The target was an SCP domain-containing protein from Pentapetalae.

Target sequence: MVWDANVAAYAQNYANERRGDCNLVHSSGGPYGENLAKGSGDFTGTAAVNSWVGEKASYDHNSNTCAQGAVCGHYTQVVWRNSVKLGCARVQCTNNGWWFVICSYSPRGNYVGQSPY

Starting nanobody, numbered sequentially along the chain: QVQLQESGGGVVGPGGSLRLACAFSGRTFSDYDMAWFRQTPGEERDFVAAIAGYDGIRSYGDFVEGRFTITRDNAKNTVNLQMNFLKPEDTADYYCAAVEPGTNFYNYFYWGQGTQVTVSS

Computed backbone of the complex, before any changes:
């Protein structure tokens, strides 16, 4: 997976839209897969990625299922075989001082009924 | 708030056909991936078919074996499941589901109330 300036520009523009409320609301109408995170204090891009990848512990590849009550969709997008372009942004929110992190993926992953690998 | 309403279920003989429909309202339909699942009593829901909102890419469960076709009509806010060559094993409640793209797994589906399909032998 390689960094792409157009995908990164999309992520940056959307992060800027969210600065006012810091809500974890996905962008609409776009062609990309999307992972969001937010956190207080020194919430880094690495912390966001670690949180997303940590969902692997709840994911069973053989059945392509997620443990009941858990979330796996951030992990499955991170490892999605056909997603080859990446772009991310990190902004500090004006309403509460938290950090909002978005990564966008092209082509998108997480099609219902498909496995990430 | 997303609302889903299934229709088109009923009773057919083996080898017959049914066409299920799901009406979507409350949000922008084209943003949502749509899917059909089915469930028999005491079992978990089985994946039947899905169609993505943005690019229309379709997926099917292995048991479908080319017999079902999922389509969507963004002008009418509907998704349909054409079911051909029905077998007694296809007897189940069929549920329409909607998913925001990106991060959702089964835990974040909006679900309809279901429509019963019975294939009598």
């Amino acid at each position: 997976m390689v960094w792409d300036a157009n995908v990164a520009a999309y992520a940056q523009n959307y992060a800027n839209e969210r600065r006012g409320d810091c809500n974890l609301v996905h962008s609409s109408g776009g062609p990309y897969g999307e992972n969001l995170a937010k956190g207080s204090g020194d919430f880094t891009g690495t912390a966001a990625v670690n949180s997303w990848v940590g969902e692997k512990a709840s994911y069973d590849h053989n059945s392509n299922t997620c443990a009941q009550g858990a979330v796996c969709g951030h992990y499955t997008q991170v490892v999605w075989r056909n997603s080859v372009k990446l772009g991310c942004a990190r902004v500090q929110c004006t309403n509460n001082g938290w950090w909002f992190v978005i990564c966008s993926y092209s082509p998108r992953g997480n099609y219902v009924g498909q496995s990430p690998y | 708030q997303v609302q889903l309403q299934e229709s088109g279920g009923g009773v057919v003989g083996p080898g017959g056909s049914l066409r299920l429909a799901c009406a979507f309202s409350g949000r922008t339909f084209s943003d949502y991936d749509m899917a059909w699942f089915r469930q028999t009593p005491g079992e978990e829901r089985d994946f039947v078919a899905a169609i993505a909102g943005y690019d229309g890419i379709r997926s099917y469960g292995d048991f479908v074996e080319g017999r079902f076709t999922i389509t969507r009509d963004n002008a009418k806010n509907t998704v349909n499941l054409q079911m051909n060559f029905l077998k007694p094993e296809d007897t189940a409640d069929y549920y329409c589901a909607a998913v925001e793209p990106g991060t959702n797994f089964y835990n974040y589906f909006y679900w309809g109330q279901g429509t019963q399909v019975t294939v009598s032998s």

Every structure and effect you will meet here came from computation, and none from experiment.

## Step 1: Y54→S + N107→Y

Against the baseline, our starting nanobody, Y54→S + N107→Y likely lost on binding. In CDR2, Y54 had rested against a target loop made of G29, G30 and P31. Serine gave up that surface and hydrogen-bonded to target R108 instead, while binder D31 picked up a bond to target S28. In CDR3, N107 had only grazed target A67, G69 and A70, and tyrosine found no lasting partner. Losing the ring at 54 may have cost more than the new bonds returned, but the replacements came together, so we could not divide the blame.

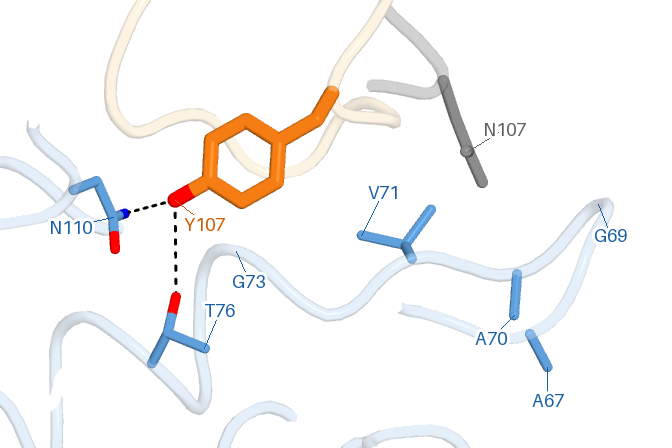
N107→Y near target A67, G69 and A70, with the old side chain in gray, the new one in orange and target residues in blue. Dashes in these pictures mark polar contacts in a single prediction; only those that persist from model to model count as bonds in the text.

## Step 2: A50→M + A52→D + D55→E + G102→R

Consider A50→M + A52→D + D55→E + G102→R. Relative to the baseline, predicted affinity was sharply lowered, and the binder could no longer be placed reliably on the target. In CDR2, A50 had sat against target V112 and A52 against target Y111, which D55 both touched and hydrogen-bonded. G102, in CDR3, had brushed target E34, G73 and N110. All four side chains grew, so crowding was a reasonable suspect, although no single culprit emerged.

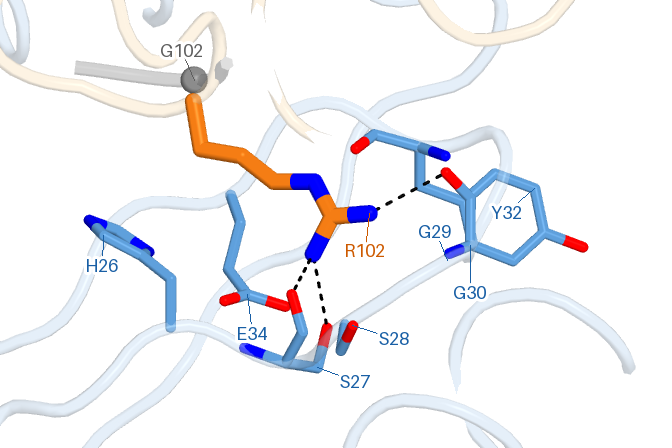
G102→R, with target H26 through G30, Y32 and E34.

## Step 3: Y108→D

With Y108→D in place, the binder was predicted to roughly match the baseline. This CDR3 tyrosine had leaned on target V71, whereas aspartate made no persistent contact. If we could trade a large ring for a small acid with so little effect, that contact probably contributed little. The starting design stayed as our baseline.

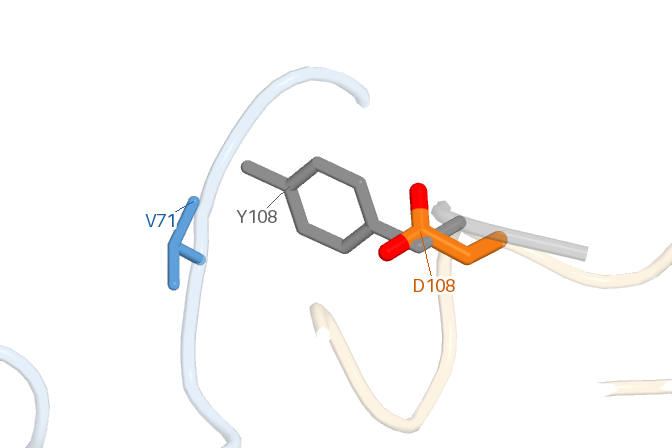
Y108→D beside target V71.

## Step 4: D33→Y

Against the baseline, D33→Y likely lost heavily on binding. D33, in CDR1, had formed a salt bridge with target R108, and with tyrosine there the complex had no dependable arrangement. Tyrosine both removed the negative charge and added bulk. Either could have mattered, but the small acid facing that arginine looked like an anchor.

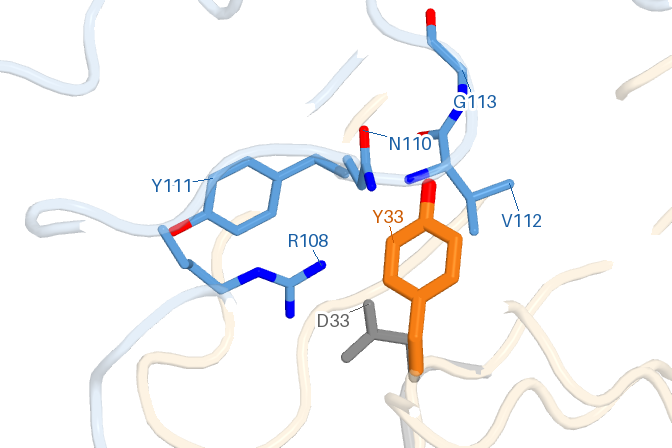
D33→Y near target R108 and N110 through G113, with the variant laid onto the earlier design's pose.

## Step 5: G102→Q + N104→G

Consider G102→Q + N104→G, both in CDR3. Relative to the baseline, predicted affinity was raised. Where glycine had hardly reached the target, Q102 lay against target H26 and E34 and hydrogen-bonded to the backbone of E34, while its own backbone bonded to target N110. N104 had held no stable contact, and G104 just skimmed target N110 and V112.

Glutamine offers reach and a neutral amide, which plausibly suited this polar spot. Glycine at 104 may also have helped the loop settle. We carried both forward as the new baseline.

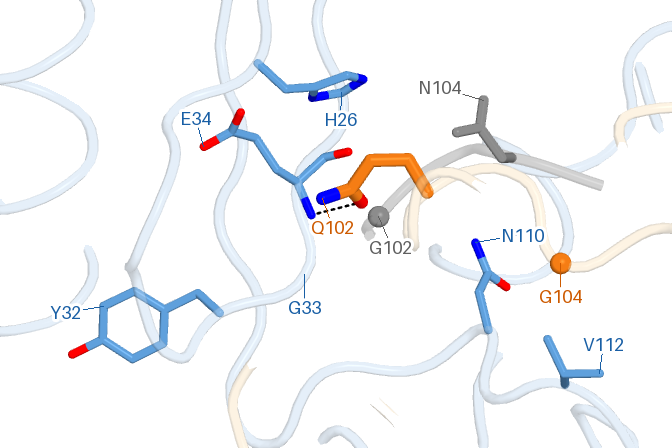
G102→Q + N104→G, with target H26, Y32, G33, E34, N110 and V112.

## Step 6: S59→T + P101→A + T103→D + F105→P

With S59→T + P101→A + T103→D + F105→P in place, the binder was predicted to outperform the baseline. In CDR2, T59 kept serine's hydrogen bond to target Q114, dropped one to the backbone of target V112, and nestled against target G113 and Q114. In CDR3, P101 had only grazed target R108, but A101 bonded to it through the backbone. T103 had skimmed target G73 and N110, whereas D103 hydrogen-bonded to target H26.

Now, F105 had covered a whole patch of the target: Y59, N64, T65, C66, C72 and T76. Proline left that patch for target V112, and the neighboring binder residue, Y106, gained a bond to target N64. Binder D31 also engaged target S28. Moving a proline along CDR3 may have reshaped the loop, though no replacement could claim the gain alone. All four entered the baseline.

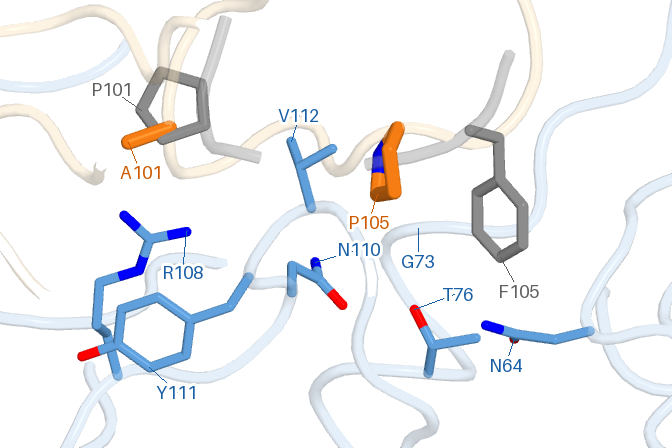
F105→P + P101→A, with target N64, G73, T76, R108 and N110 through V112.

## Step 7: Y108→L

Against the baseline, Y108→L likely won on binding. By now the tyrosine had no regular contact with the target, and neither did the leucine, so the contacts did not explain the gain. An indirect effect on the shape of CDR3 was possible. L108 joined the baseline.

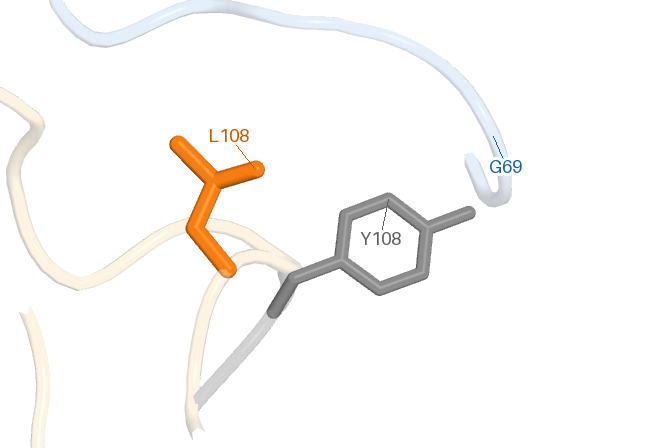
Y108→L near target G69.

## Step 8: Y54→D + Y106→T

Consider Y54→D + Y106→T. Relative to the baseline, predicted affinity was greatly lowered. Y106 had taken over the patch once covered by F105, spanning target Y59, N64, T65, C66, C72 and T76 and hydrogen-bonding to N64. Threonine held none of it. D54 left the target's G29–P31 loop for a salt bridge with target R108, and the backbone of binder Q102 gained a bond to target N110. Those polar additions apparently could not make up for removing two broad aromatic surfaces at once.

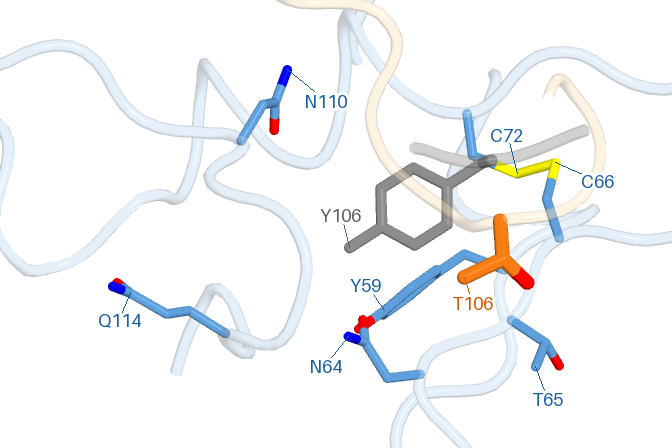
Y106→T, with target Y59, N64, T65, C66, C72, N110 and Q114.

## Step 9: N107→V

With N107→V in place, the binder was predicted to underperform the baseline. Notice that N107 had acquired a job since step 1: it now hydrogen-bonded to the backbone of target C66, A67 and A70. Valine, with no polar side-chain group, made no lasting contact. Binder Y106 also lost touch with target T65, and binder Q102 with target G33. The asparagine amide seemed to fasten CDR3 to this target loop.

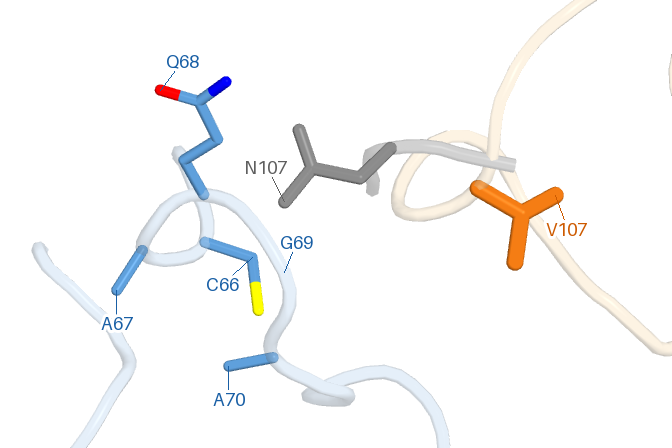
N107→V beside target C66 through A70.

## Step 10: N107→L

Against the baseline, N107→L likely lost on binding by a wide margin. Again the bonds to the backbone of target C66, A67 and A70 vanished, and binder Y106 slipped off target T65. Leucine is close to asparagine in shape, which suggested that hydrogen bonding mattered more here than filling space. The contacts did not show why it fared worse than valine.

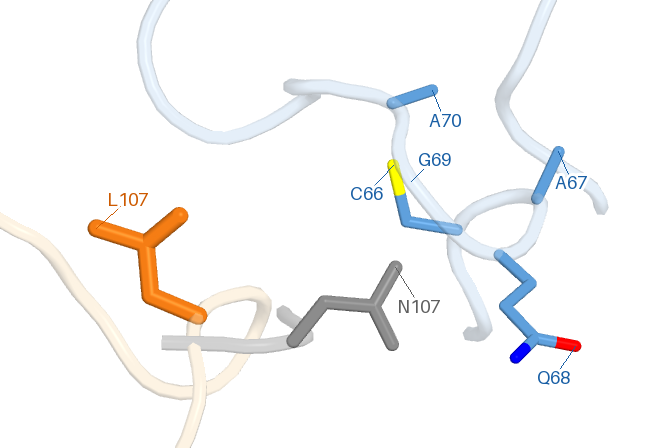
N107→L beside target C66 through A70.

## Step 11: D31→L + T59→L + P105→L + Y106→E

Consider D31→L + T59→L + P105→L + Y106→E. Relative to the baseline, predicted affinity was steeply lowered. In CDR1, L31 still touched target S28 but lost aspartate's bonds to it and to the backbone of target G29. L59 stayed against target G113 without bonding to Q114. L105 shifted from target N110 and V112 to C72, and E106 abandoned the tyrosine's entire patch.

Farther away, framework F47 of the binder left target V112, and binder N107 lost its bond to target A67. This was a second large drop involving Y106, though once more it had changed in company.

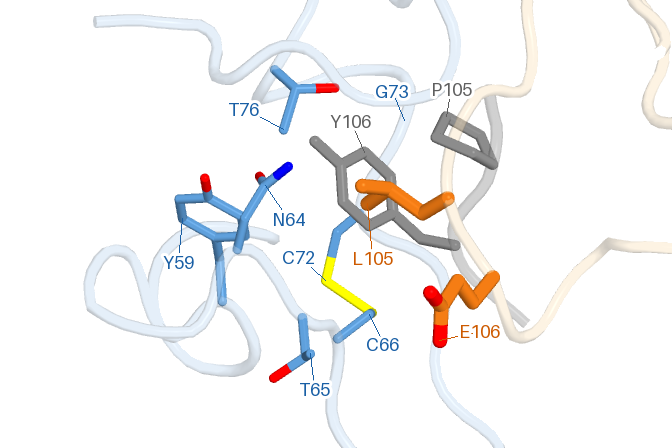
Y106→E + P105→L, with target Y59, N64, T65, C66, C72, G73 and T76.

## Step 12: Y54→F + Q102→G + D103→T + N107→D

With Y54→F + Q102→G + D103→T + N107→D in place, the binder was predicted to fall short of the baseline. F54 preserved the contacts with target G29, G30 and P31, so the trouble more likely lay in CDR3. G102 gave up glutamine's contacts with target H26, G33 and E34, making just a backbone bond to target N110. T103 lost the bond to target H26.

D107 merely brushed target A70 and V71, and binder Y106 again left target T65. Unlike asparagine, a charged aspartate side chain cannot donate hydrogen bonds to backbone carbonyls, which may explain why so similar a shape let go.

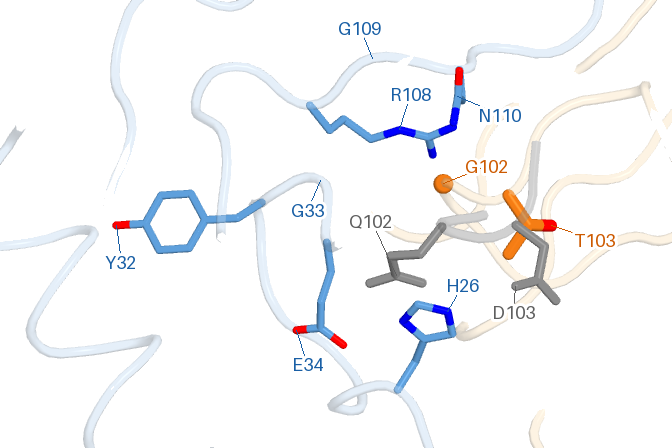
Q102→G + D103→T, with target H26, Y32, G33, E34 and R108 through N110.

## Step 13: D33→W + T59→S

Against the baseline, D33→W + T59→S likely suffered a large loss in binding, and no trustworthy placement emerged. D33 had been paired with target R108, while T59 had contacted target G113 and bonded to Q114. Serine had made that same bond in the starting design, so suspicion fell mainly on tryptophan. As in step 4, a bulky neutral ring had displaced the salt bridge.

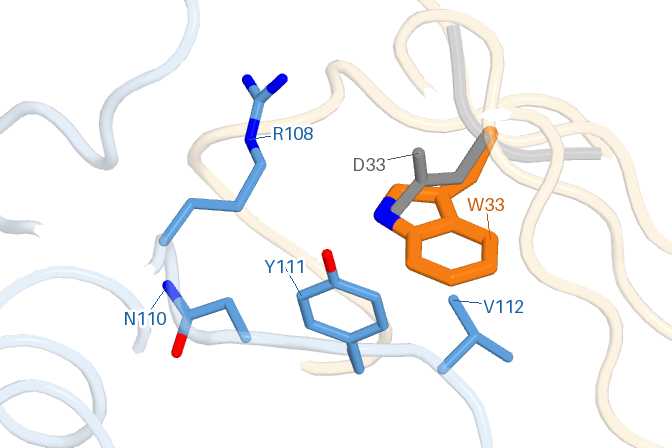
D33→W near target R108, N110, Y111 and V112.

## Step 14: A101→G

Consider A101→G. Relative to the baseline, predicted affinity was neither clearly raised nor lowered. Both residues hydrogen-bonded to target R108 through their backbone, so the methyl group appeared dispensable. The baseline kept alanine.

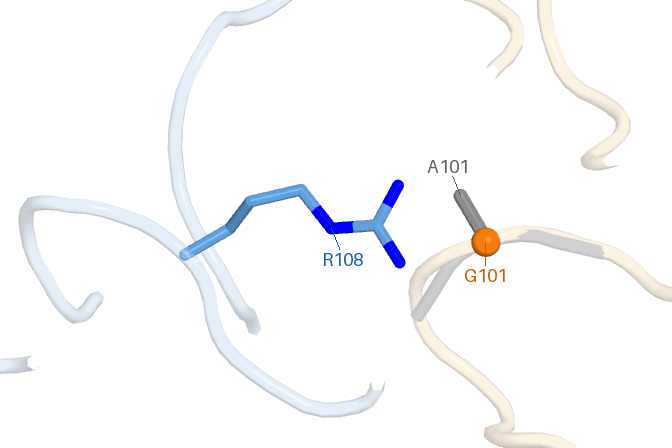
A101→G beside target R108.

## Step 15: Y54→G

With Y54→G in place, the binder was predicted to fall far below the baseline. Here we saw position 54 changed on its own. Glycine retained no contact with target G29, G30 or P31, and binder Q102 also lost target G33. A glycine- and proline-rich loop offers exposed backbone and a small ring, a surface that a flat aromatic side chain probably covers well.

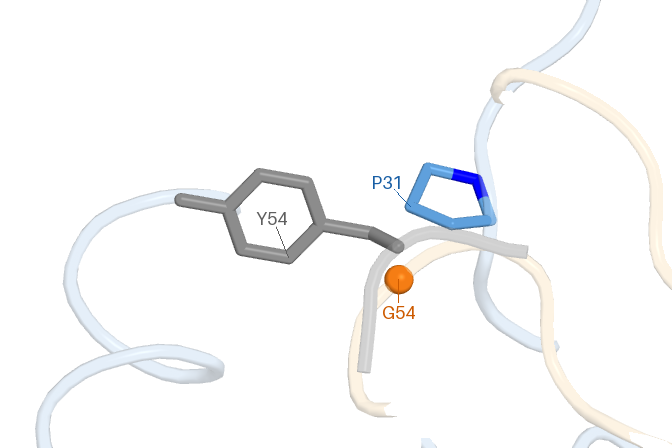
Y54→G near target P31, with the old binder laid onto the new pose.

## Step 16: Y54→L + E100→M + D103→N + P105→I

Against the baseline, Y54→L + E100→M + D103→N + P105→I likely lost on binding. L54 reached only G29 of the target loop. In CDR3, M100 settled against target H26, which glutamate had only grazed, but N103 lost aspartate's hydrogen bond to that histidine. I105 moved from target N110 and V112 to T76. Binder Q102 gained a backbone bond to target N110, while binder N107 lost its bond to target A70. The losses seemed to outweigh the gains, and the baseline stood.

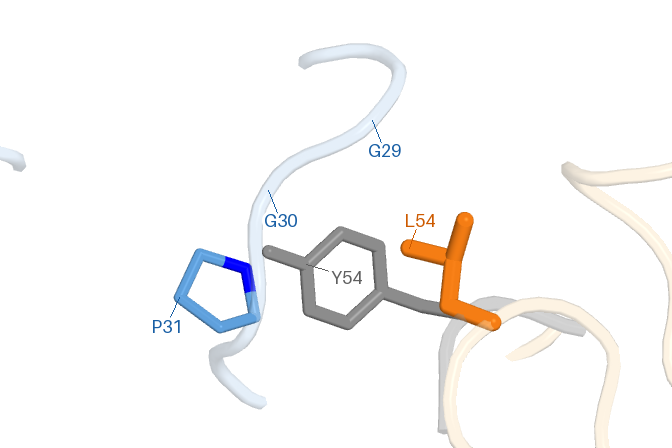
Y54→L beside target G29, G30 and P31.

## What this target wants

The best design overall came from step 7 and was predicted to bind far better than the start. It carried S59→T + P101→A + G102→Q + T103→D + N104→G + F105→P + Y108→L.

Final sequence: QVQLQESGGGVVGPGGSLRLACAFSGRTFSDYDMAWFRQTPGEERDFVAAIAGYDGIRTYGDFVEGRFTITRDNAKNTVNLQMNFLKPEDTADYYCAAVEAQDGPYNLFYWGQGTQVTVSS

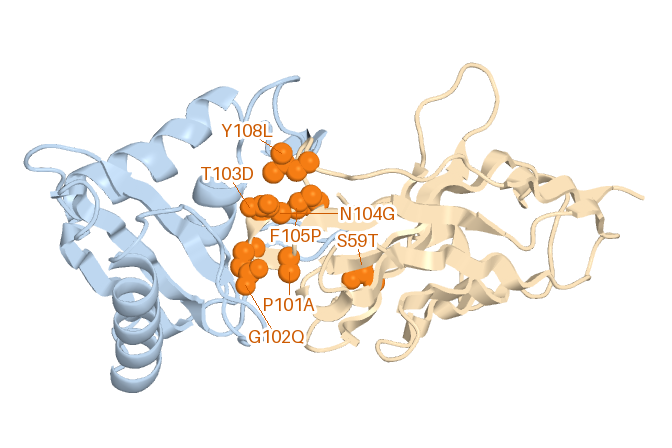
The whole final complex, with the target in pale blue, the binder in pale orange and side chains that differ from the start as orange spheres.

So what should you take away? The predictions favored a small acid at binder position 33 facing target R108, an aromatic ring at 54 over target G29–P31, and asparagine at 107 bonding to the backbone of target C66, A67 and A70. Single replacements supported each of these. They also favored tyrosine at 106 across the target patch around N64 and C66, although that evidence came from combined changes.

Around those anchors, the confidently modelled interface used binder F47, A50, A52, D55, I57, P105 and F109 along target N110–G113. Polar side chains did the rest: binder D31 at target S28, T59 at target Q114, and Q102 and D103 at target H26. Position 101 accepted alanine or glycine, and leucine beat tyrosine at 108 for reasons unseen.

The predictions argued against bulky rings at 33, hydrophobic side chains at 107, and giving up the ring at 54 or 106, even when a new polar contact appeared in exchange. They also suggested caution about enlarging the residues at 50, 52 and 55, which sat against target Y111 and V112.